The target is a winged helix-turn-helix transcriptional regulator.

Target sequence: MKLNSTCIREQADDMQIERSQQLMAQLAPTVDYLSTSLSLIGNPVRLQILYLLHLEHKLCVCDLSDILGMTLSAVSQHLRKLKDRDFVSTERQGQTIYYLLTAAHLPLLTSIFHFFIPIVDEKNN

Starting binder sequence: SDDERLLRRLVPALAAAVRDFRRHPSPGTRREVQSVYGDIFERFGDDDDAMDRAFAAMDAVLRE

Folding the sequences together gives this model.
């Protein structure tokens, strides 16, 4: 049996293209969420802050300044950017403001934190 | 305004607390920094521009 001059190897795969177009249209809100979120947390300092809060539950600005070797001003700016996008929240205890992770972005953050698996875990551990 | 006058008082206080902590790191000097930071945050923590101005002013004071 012989194919006429409509051999598909010389043409784009229209079904593949259309499926992919529909998929990207369906994923547009997810792509927007991820790109915006990754743009914020794709900073080394902010990524470290988020992981530290994951490990320690809550930290104040002095804790983060000491751990990261950064000024209070620099740490406060990063915390404000994270708070503005609802990655962190605050809790006052006595005279101290503590920062902690919100639940809003945990699925994203949990996926990222898998790359930070601590080497110092107990053997079998 | 009352907020502007308070911020003009709290920024030098935060700078002084930070300077004291740098000179003499201790639980006491650390608590002083947290107390003044908390006072600023309680009143201005939802105002990004005020917080940015406060910390820029503090940094200028610390540079002398």
């Amino acid at each position: 049996m012989k194919l006429n001059s409509t051999c598909i190897r010389e043409q784009a795969d229209d079904m593949q293209i259309e499926r992919s177009q529909q998929l990207m249209a369906q994923l547009a809100p997810t792509v927007d969420y991820l790109s915006t979120s990754l743009s914020l947390i794709g900073n080394p300092v902010r990524l470290q802050i988020l992981y530290l809060l994951h490990l320690e539950h809550k930290l104040c600005v002095c804790d983060l300044s000491d751990i990261l070797g950064m000024t209070l001003s620099a740490v406060s700016q990063h915390l404000r950017k994270l708070k503005d996008r609802d990655f962190v929240s605050t809790e006052r205890q006595g005279q101290t403001i503590y920062y902690l992770l919100t639940a809003a972005h945990l699925p994203l953050l949990t996926s990222i934190f898998h790359f930070f698996i601590p080497i110092v875990d107990e053997k079998n551990n | 305004s009352d907020d502007e006058r308070l911020l003009r008082r709290l920024v030098p206080a935060l700078a002084a607390a930070v300077r004291d902590f740098r000179r003499h790191p201790s639980p006491g000097t650390r608590r002083e920094v947290q107390s003044v930071y908390g006072d600023i945050f309680e009143r201005f923590g939802d105002d990004d521009d005020a917080m940015d101005r406060a910390f820029a002013a503090m940094d200028a004071v610390l540079r002398e």

All structures and changes in binding described here are computational predictions, not experimental observations.

## Variant 1: Glu42Ser, Asp48Phe, Asp59Arg

Three acidic binder residues change together. Glu42 forms a salt bridge with target Arg92, Asp48 forms one with target Arg80 while lying near Asp84, and Asp59 hydrogen-bonds to target Ser73.

The variant ranks far worse than the starting design, which remains the reference, the best design so far. No reliable binding mode emerges. Losing charge pairs with the target's arginines is a plausible cause, but the changes cannot be judged separately.

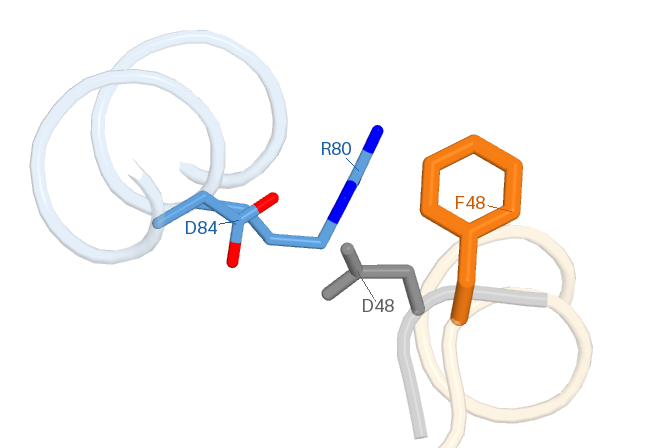
Asp48Phe, overlaid on the reference pose near target Arg80 and Asp84, with the old side chain gray, the new one orange and target residues blue. Each close-up shows one of several predicted models, with close polar atoms joined by dashes; only those that persist from model to model count as bonds in the text.

## Variant 2: Phe55Ile

Phe55, in the binder's third helix, rests against target Ser73 and Ser76. With isoleucine here, the design ranks worse and is set aside. Its placement on the target is uncertain; in this background, a smaller, branched side chain may cover the surface less well than the ring.

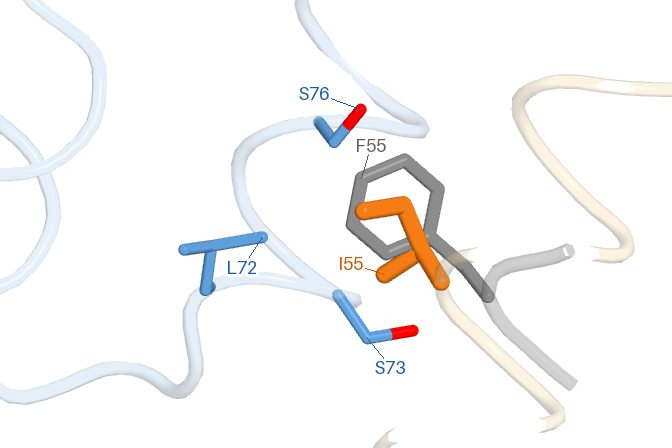
Phe55Ile beside target Leu72, Ser73 and Ser76.

## Variant 3: Tyr37Leu

Leucine replaces Tyr37 of the binder's second helix, which contacts target Val61 and hydrogen-bonds to target Tyr99. The result ranks far worse, so tyrosine stays. No dependable complex is predicted. Leucine is hydrophobic but lacks tyrosine's reach and hydroxyl group, and either loss could matter.

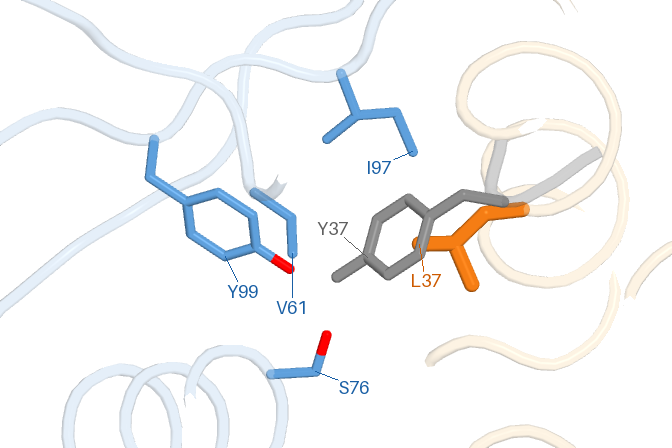
Tyr37Leu among target Val61, Ser76, Ile97 and Tyr99.

## Variant 4: Gln34Val, Tyr37Leu, Asp52Trp

Tyr37Leu now accompanies changes to binder Gln34, which lies against target Cys60, Cys62 and Thr96, and binder Asp52, which pairs with target Arg80.

This combination also ranks far worse and is dropped, with no trustworthy structure to inspect. Removing the tyrosine could explain the result by itself, so little can be inferred about the other changes.

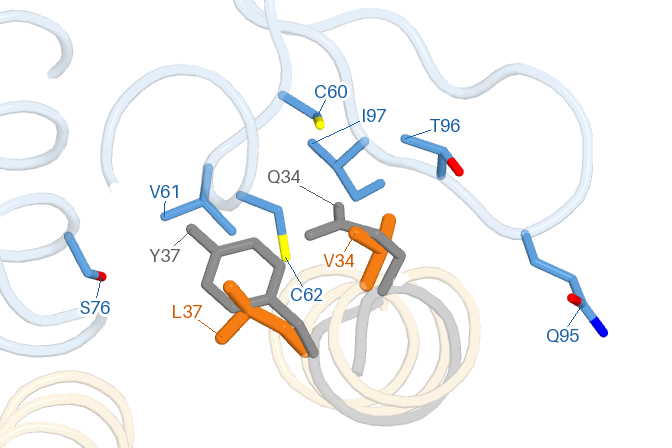
Gln34Val and Tyr37Leu, overlaid on the reference pose near target Cys60, Val61, Cys62 and Thr96.

## Variant 5: Met51Glu

Met51, in the binder's third helix, leans against target Arg80. Glutamate in its place ranks far worse, and the reference stands. The binding mode is unresolved. Although glutamate could pair with arginine, this position probably needs nonpolar contact, and partly burying a charge near binder Asp48 and Asp52 may be costly.

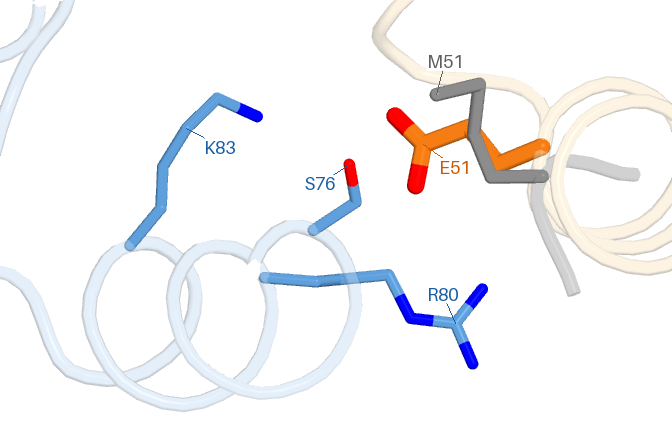
Met51Glu near target Ser76, Arg80 and Lys83.

## Variant 6: Phe21Tyr

This change adds a hydroxyl to Phe21, a residue of the binder's first helix that only grazes target Asp66. The variant ranks far better and becomes the reference.

Tyr21 hydrogen-bonds to target Asp66. The likely advantage is that the ring is preserved while its tip now offers a donor to the carboxylate.

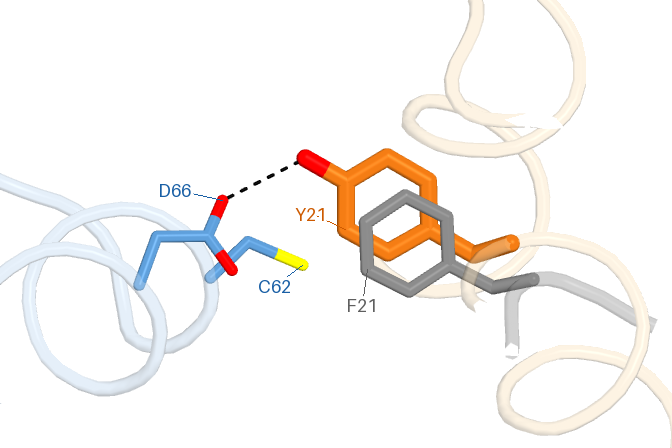
Phe21Tyr with target Cys62 and Asp66.

## Variant 7: Leu62Glu

Near the end of the binder's third helix, Leu62 has no lasting contact with the target. Substituting glutamate gives a design that ranks better, and the change is carried forward with Tyr21.

Glu62 lies against target Thr71 and Leu72, hydrogen-bonding to the backbone of Leu72 and Ser73 and to the Ser73 side chain. These residues begin a target helix, where free backbone NH groups suit a carboxylate, which probably explains the gain. Elsewhere, binder Val18 replaces Leu14 against target Leu72. Target Arg80 gains contacts with binder Gly45 and Met51, but loses its packing with Asp48 and its salt bridge with Asp52.

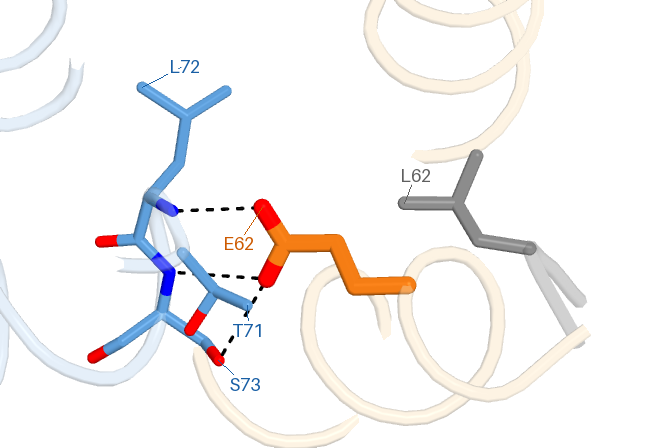
Leu62Glu beside target Thr71, Leu72 and Ser73.

## Variant 8: Ser35Thr

Threonine adds a methyl group to Ser35, which touches target Gln95 from the binder's second helix. The ranking is essentially unchanged, and serine is retained. Thr35 keeps the contact, hydrogen-bonds to target Gln95 and makes a backbone hydrogen bond with target Arg92. Such bonds may merely replace those made with water.

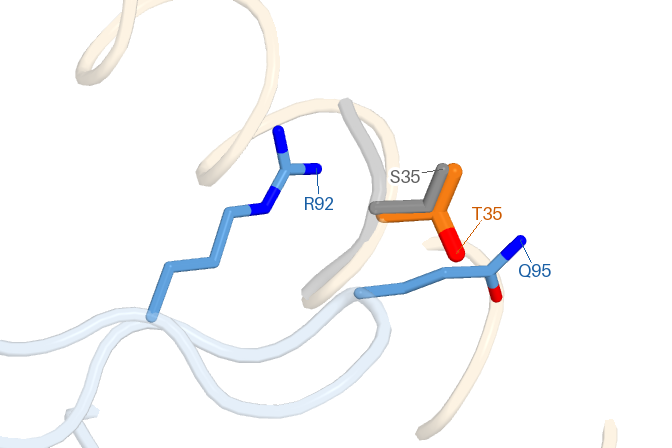
Ser35Thr with target Arg92 and Gln95.

## Variant 9: Arg30Leu

Arg30, in the binder's second helix, rests on target Cys62 and forms salt bridges with target Asp63 and Asp66. The leucine variant ranks far worse and is not kept.

Leu30 still reaches target Cys62 but cannot pair with the aspartates. Binder Val33 and Gln34 also lose their contacts with the target's cysteines. Arginine thus appears both to complement an acidic patch and to hold its neighbors against the surface.

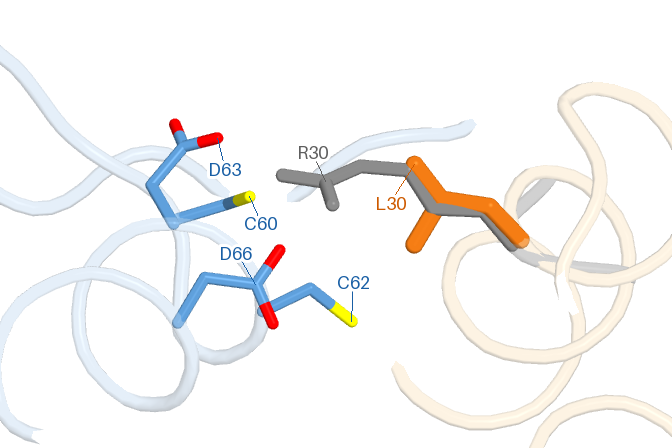
Arg30Leu facing target Cys60, Cys62, Asp63 and Asp66.

## Variant 10: Asp48Gln, Met58Phe, Asp59Thr

All three changes fall in the binder's third helix, where Asp48 pairs with target Arg80, Met58 contacts target Leu72 and Ser73, and Asp59 hydrogen-bonds to that serine.

Together they rank far worse, leaving the reference in place. The binder cannot be positioned reliably. A lost salt bridge or crowding by the rigid phenyl ring could contribute.

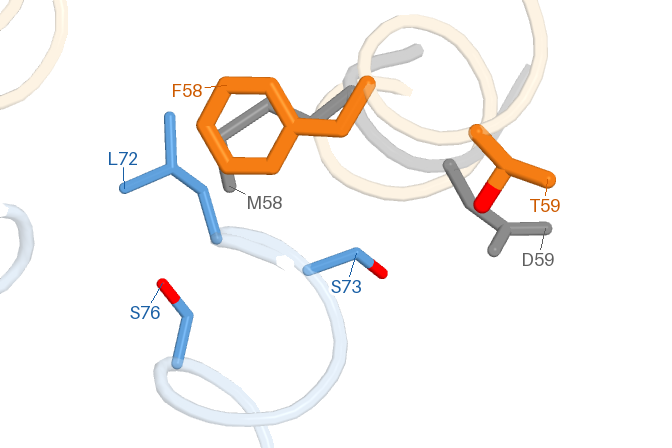
Met58Phe and Asp59Thr near target Leu72, Ser73 and Ser76.

## Variant 11: Gln34Ser

Serine shortens binder Gln34, which spans target Cys60, Cys62 and Thr96. This design ranks worse, so glutamine remains.

Of those partners, Ser34 keeps only Thr96. Binder Tyr37 also loses contact with target Ile97, although binder Arg30 gains a hydrogen bond to the backbone of target Cys62. Serine seems too short to fill the space.

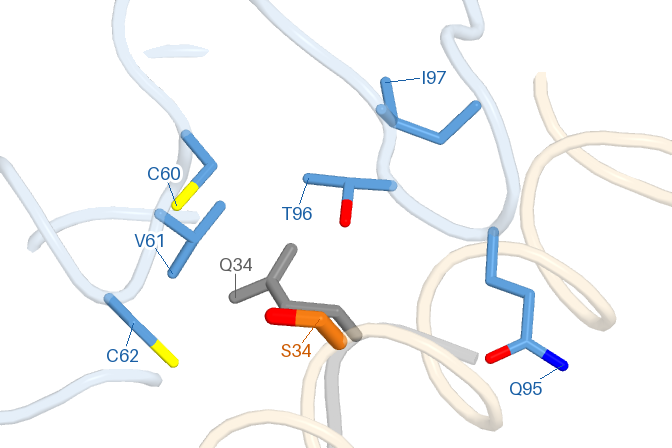
Gln34Ser among target Cys60, Cys62, Thr96 and Ile97.

## Variant 12: Asp48Glu

Binder Asp48 pairs with target Arg80 close to the like charge of target Asp84. Lengthened to glutamate, it ranks about the same, and the change is not adopted. Glu48 only brushes the arginine, suggesting that this salt bridge brings little net benefit, perhaps because nearby repulsion offsets it.

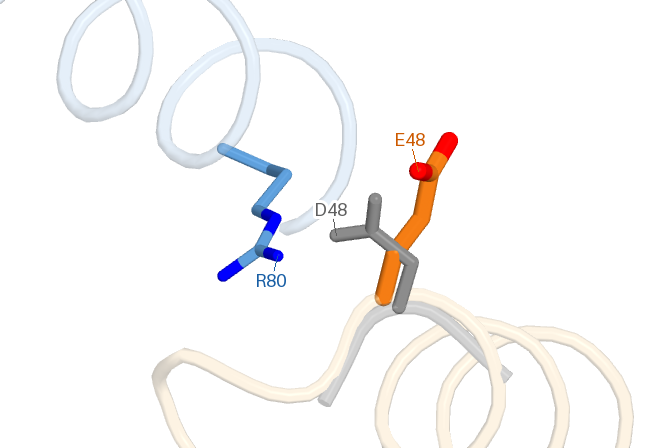
Asp48Glu beside target Arg80.

## Variant 13: Gly38Ala, Phe41Val, Phe55Ile

In the binder's second helix, Gly38 makes marginal contact with target Arg92, Gln95 and Ile97, while Phe41 lies against target Lys83, Thr90 and Ile97. Binder Phe55 now contacts target Ser76, Gln77 and Arg80. The variant ranks better, and all three changes enter the reference.

Ala38 fits against target Thr96 and Ile97, Val41 retains target Ile97, and Ile55 meets target Ser73, Ser76 and Gln77. New hydrogen bonds join the backbones of binder Ser35 and target Gln95, and link binder Tyr37 to target Ser76. Binder Gln34, Tyr37 and Gly45 lose contacts with target Cys60, Ile97 and Arg80, respectively.

Alanine may steady the helix and fill a gap, while removing the rings may let the binder settle differently. Phe55Ile alone ranks worse in the starting design, so either its effect depends on its surroundings or the other changes outweigh it.

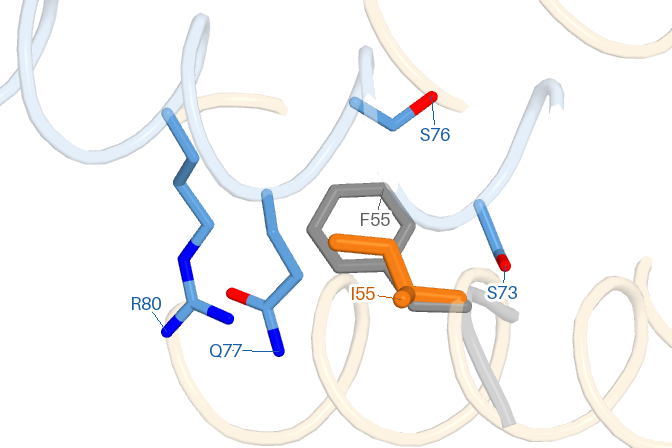
Phe55Ile with target Ser73, Ser76, Gln77 and Arg80.

## Variant 14: Arg31Glu

This change reverses the charge of Arg31, a residue in the binder's second helix with no persistent target partner. The variant ranks level with the reference and is not retained. Glu31 scarcely reaches target Gln95, so the position is probably too peripheral for its charge to matter.

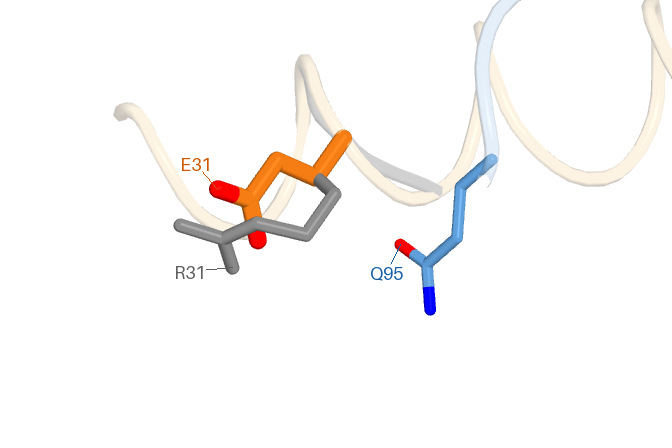
Arg31Glu near target Gln95.

## Variant 15: Asp48Glu

Asp48Glu recurs in the updated reference, where binder Asp48, still near target Asp84, engages target Arg80 through packing, a backbone hydrogen bond and a salt bridge. Again the ranking hardly moves, and aspartate stays. Glu48 has only glancing contact with the arginine, so even these richer interactions appear dispensable.

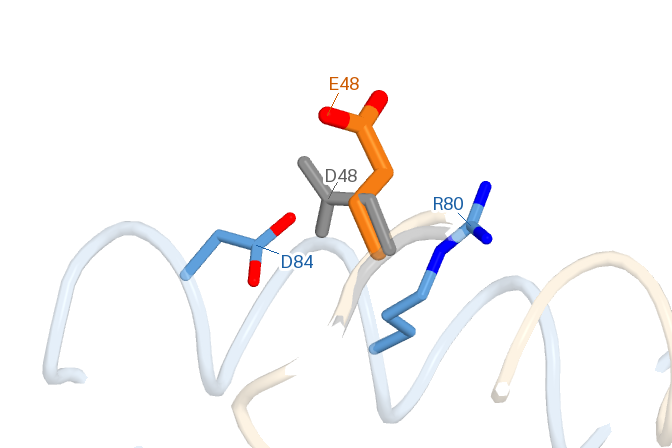
Asp48Glu with target Arg80 and Asp84.

## Variant 16: Arg30Trp, Gln34Trp, Asp39Trp

Tryptophan replaces three residues of the binder's second helix. Arg30 contacts target Cys62, Asp63 and Asp66, Gln34 touches target Thr96, and Asp39 pairs with target Arg92.

Ranking far worse, the variant is discarded. It yields no credible binding mode. Lost salt bridges and excess bulk are both likely causes, the former consistent with Arg30Leu.

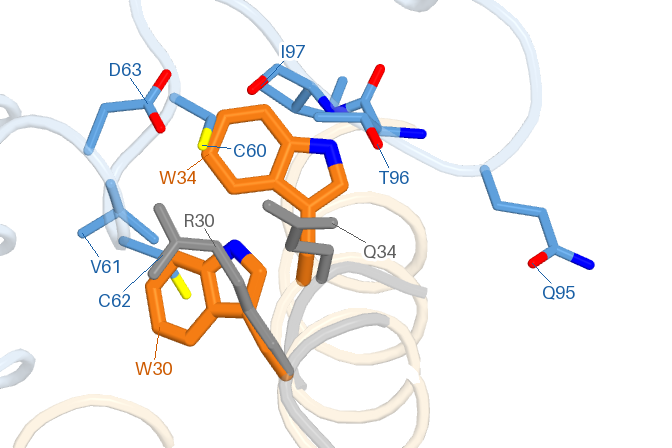
Arg30Trp and Gln34Trp, overlaid on the reference pose near target Cys60, Cys62, Asp63 and Thr96.

## Variant 17: Ser35Ala, Ile55Leu, Asp59Ser

Binder Ser35 contacts target Gln95, with a hydrogen bond between their backbones. Binder Ile55 covers target Ser73, Ser76 and Gln77, while binder Asp59 now only skims Ser73. With all three changed, the design ranks about the same, and the reference holds.

Ala35 preserves both interactions, as backbone bonding needs no serine hydroxyl. Leu55 keeps target Ser76 and Gln77, and Ser59 remains marginal. Binder Met58 and Glu62 stop packing against target Leu72, while binder Tyr37 settles against target Ser76. These shifts may be minor or may cancel.

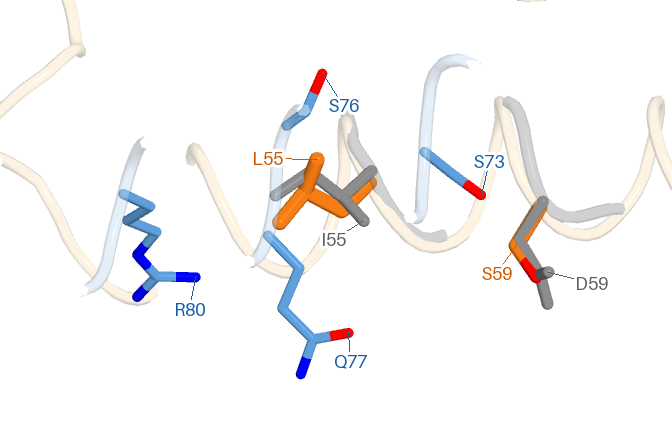
Ile55Leu and Asp59Ser beside target Ser73, Ser76, Gln77 and Arg80.

## Variant 18: Met58Ser, Asp59Thr, Glu62His

These changes cluster late in the binder's third helix. Met58 contacts target Leu72 and Ser73, Asp59 grazes that serine, and Glu62 hydrogen-bonds to the start of the same target helix. The combination ranks far worse and is rejected.

Ser58 hardly reaches target Ser73, Thr59 rests against it, and His62 has no stable partner. Binder Ala38 loses target Thr96, while binder Tyr21, Gln34 and Tyr37 pick up contacts with target Asp66, Cys60 and Leu72, respectively. Losing the glutamate's hydrogen bonds and the methionine's packing probably outweighs these gains.

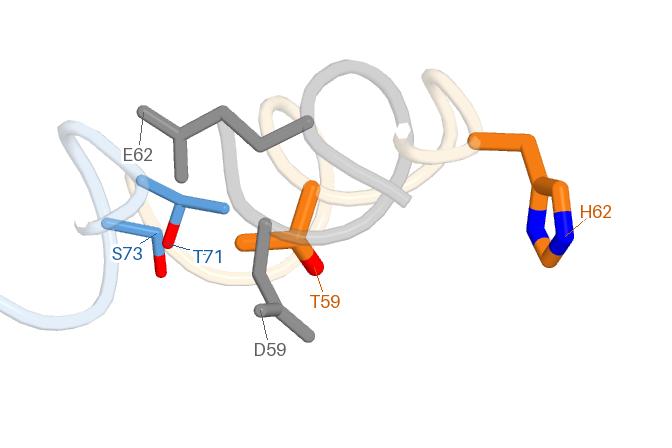
Glu62His and Asp59Thr near target Thr71 and Ser73, with the reference binder overlaid on the new pose.

## Variant 19: Gly45Asn

Gly45, in the loop between the binder's second and third helices, lightly touches target Lys83. Asparagine leaves the ranking much as it was and is not carried forward. Asn45 makes backbone hydrogen bonds with target Arg80 and Lys83, and further hydrogen bonds to target Arg80 and Thr90. These added contacts do not explain the unchanged rank.

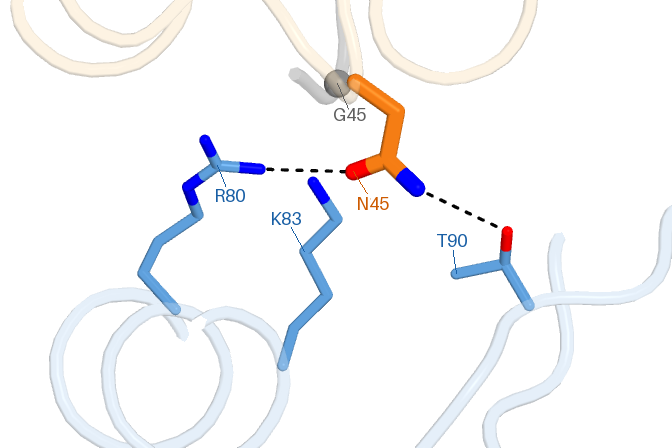
Gly45Asn with target Arg80, Lys83 and Thr90.

## What the predictions favor

The best design is variant 13, which carries Phe21Tyr, Gly38Ala, Phe41Val, Phe55Ile and Leu62Glu. It ranks far better than the start, and its interface is predicted with confidence.

Final binder sequence: SDDERLLRRLVPALAAAVRDYRRHPSPGTRREVQSVYADIVERFGDDDDAMDRAIAAMDAVERE

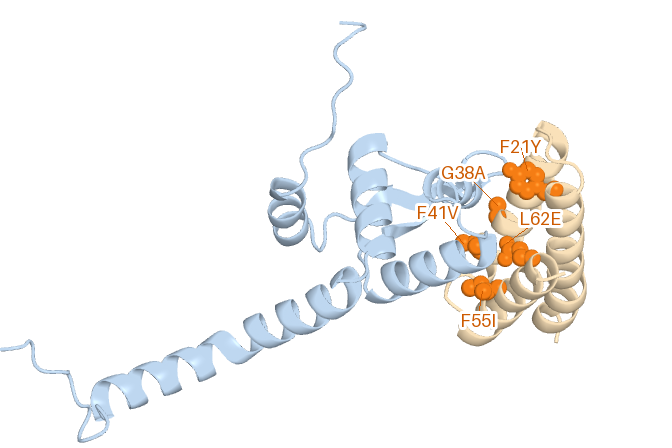
The final complex, with the target pale blue, the binder pale orange and side chains that differ from the start as orange spheres.

The predictions favor a binder with well-placed polar anchors: arginine at position 30 for target Asp63 and Asp66, tyrosine at 37 for target Val61, Ser76 and Tyr99, and glutamate at 62 for the backbone of target Leu72 and Ser73. Tyrosine is also preferred at 21, although its hydrogen bond to target Asp66 is not a steady feature of the final complex.

Between these anchors, the binder does best with glutamine at 34 and nonpolar side chains at 51 and 58, with Ala38, Val41 and Ile55 supported as a set. Its acidic residues face target Arg80, Lys83 and Arg92, though their individual worth is uncertain. Binder positions 31, 35 and 45 tolerate the changes tried, and 48 accepts either acid.

The predictions argue against removing the anchors, shortening Gln34 to serine or putting an acid at 51. Every variant that introduces phenylalanine or tryptophan while removing salt bridges also ranks far worse. Extra hydrogen bonds alone do not ensure stronger predicted binding.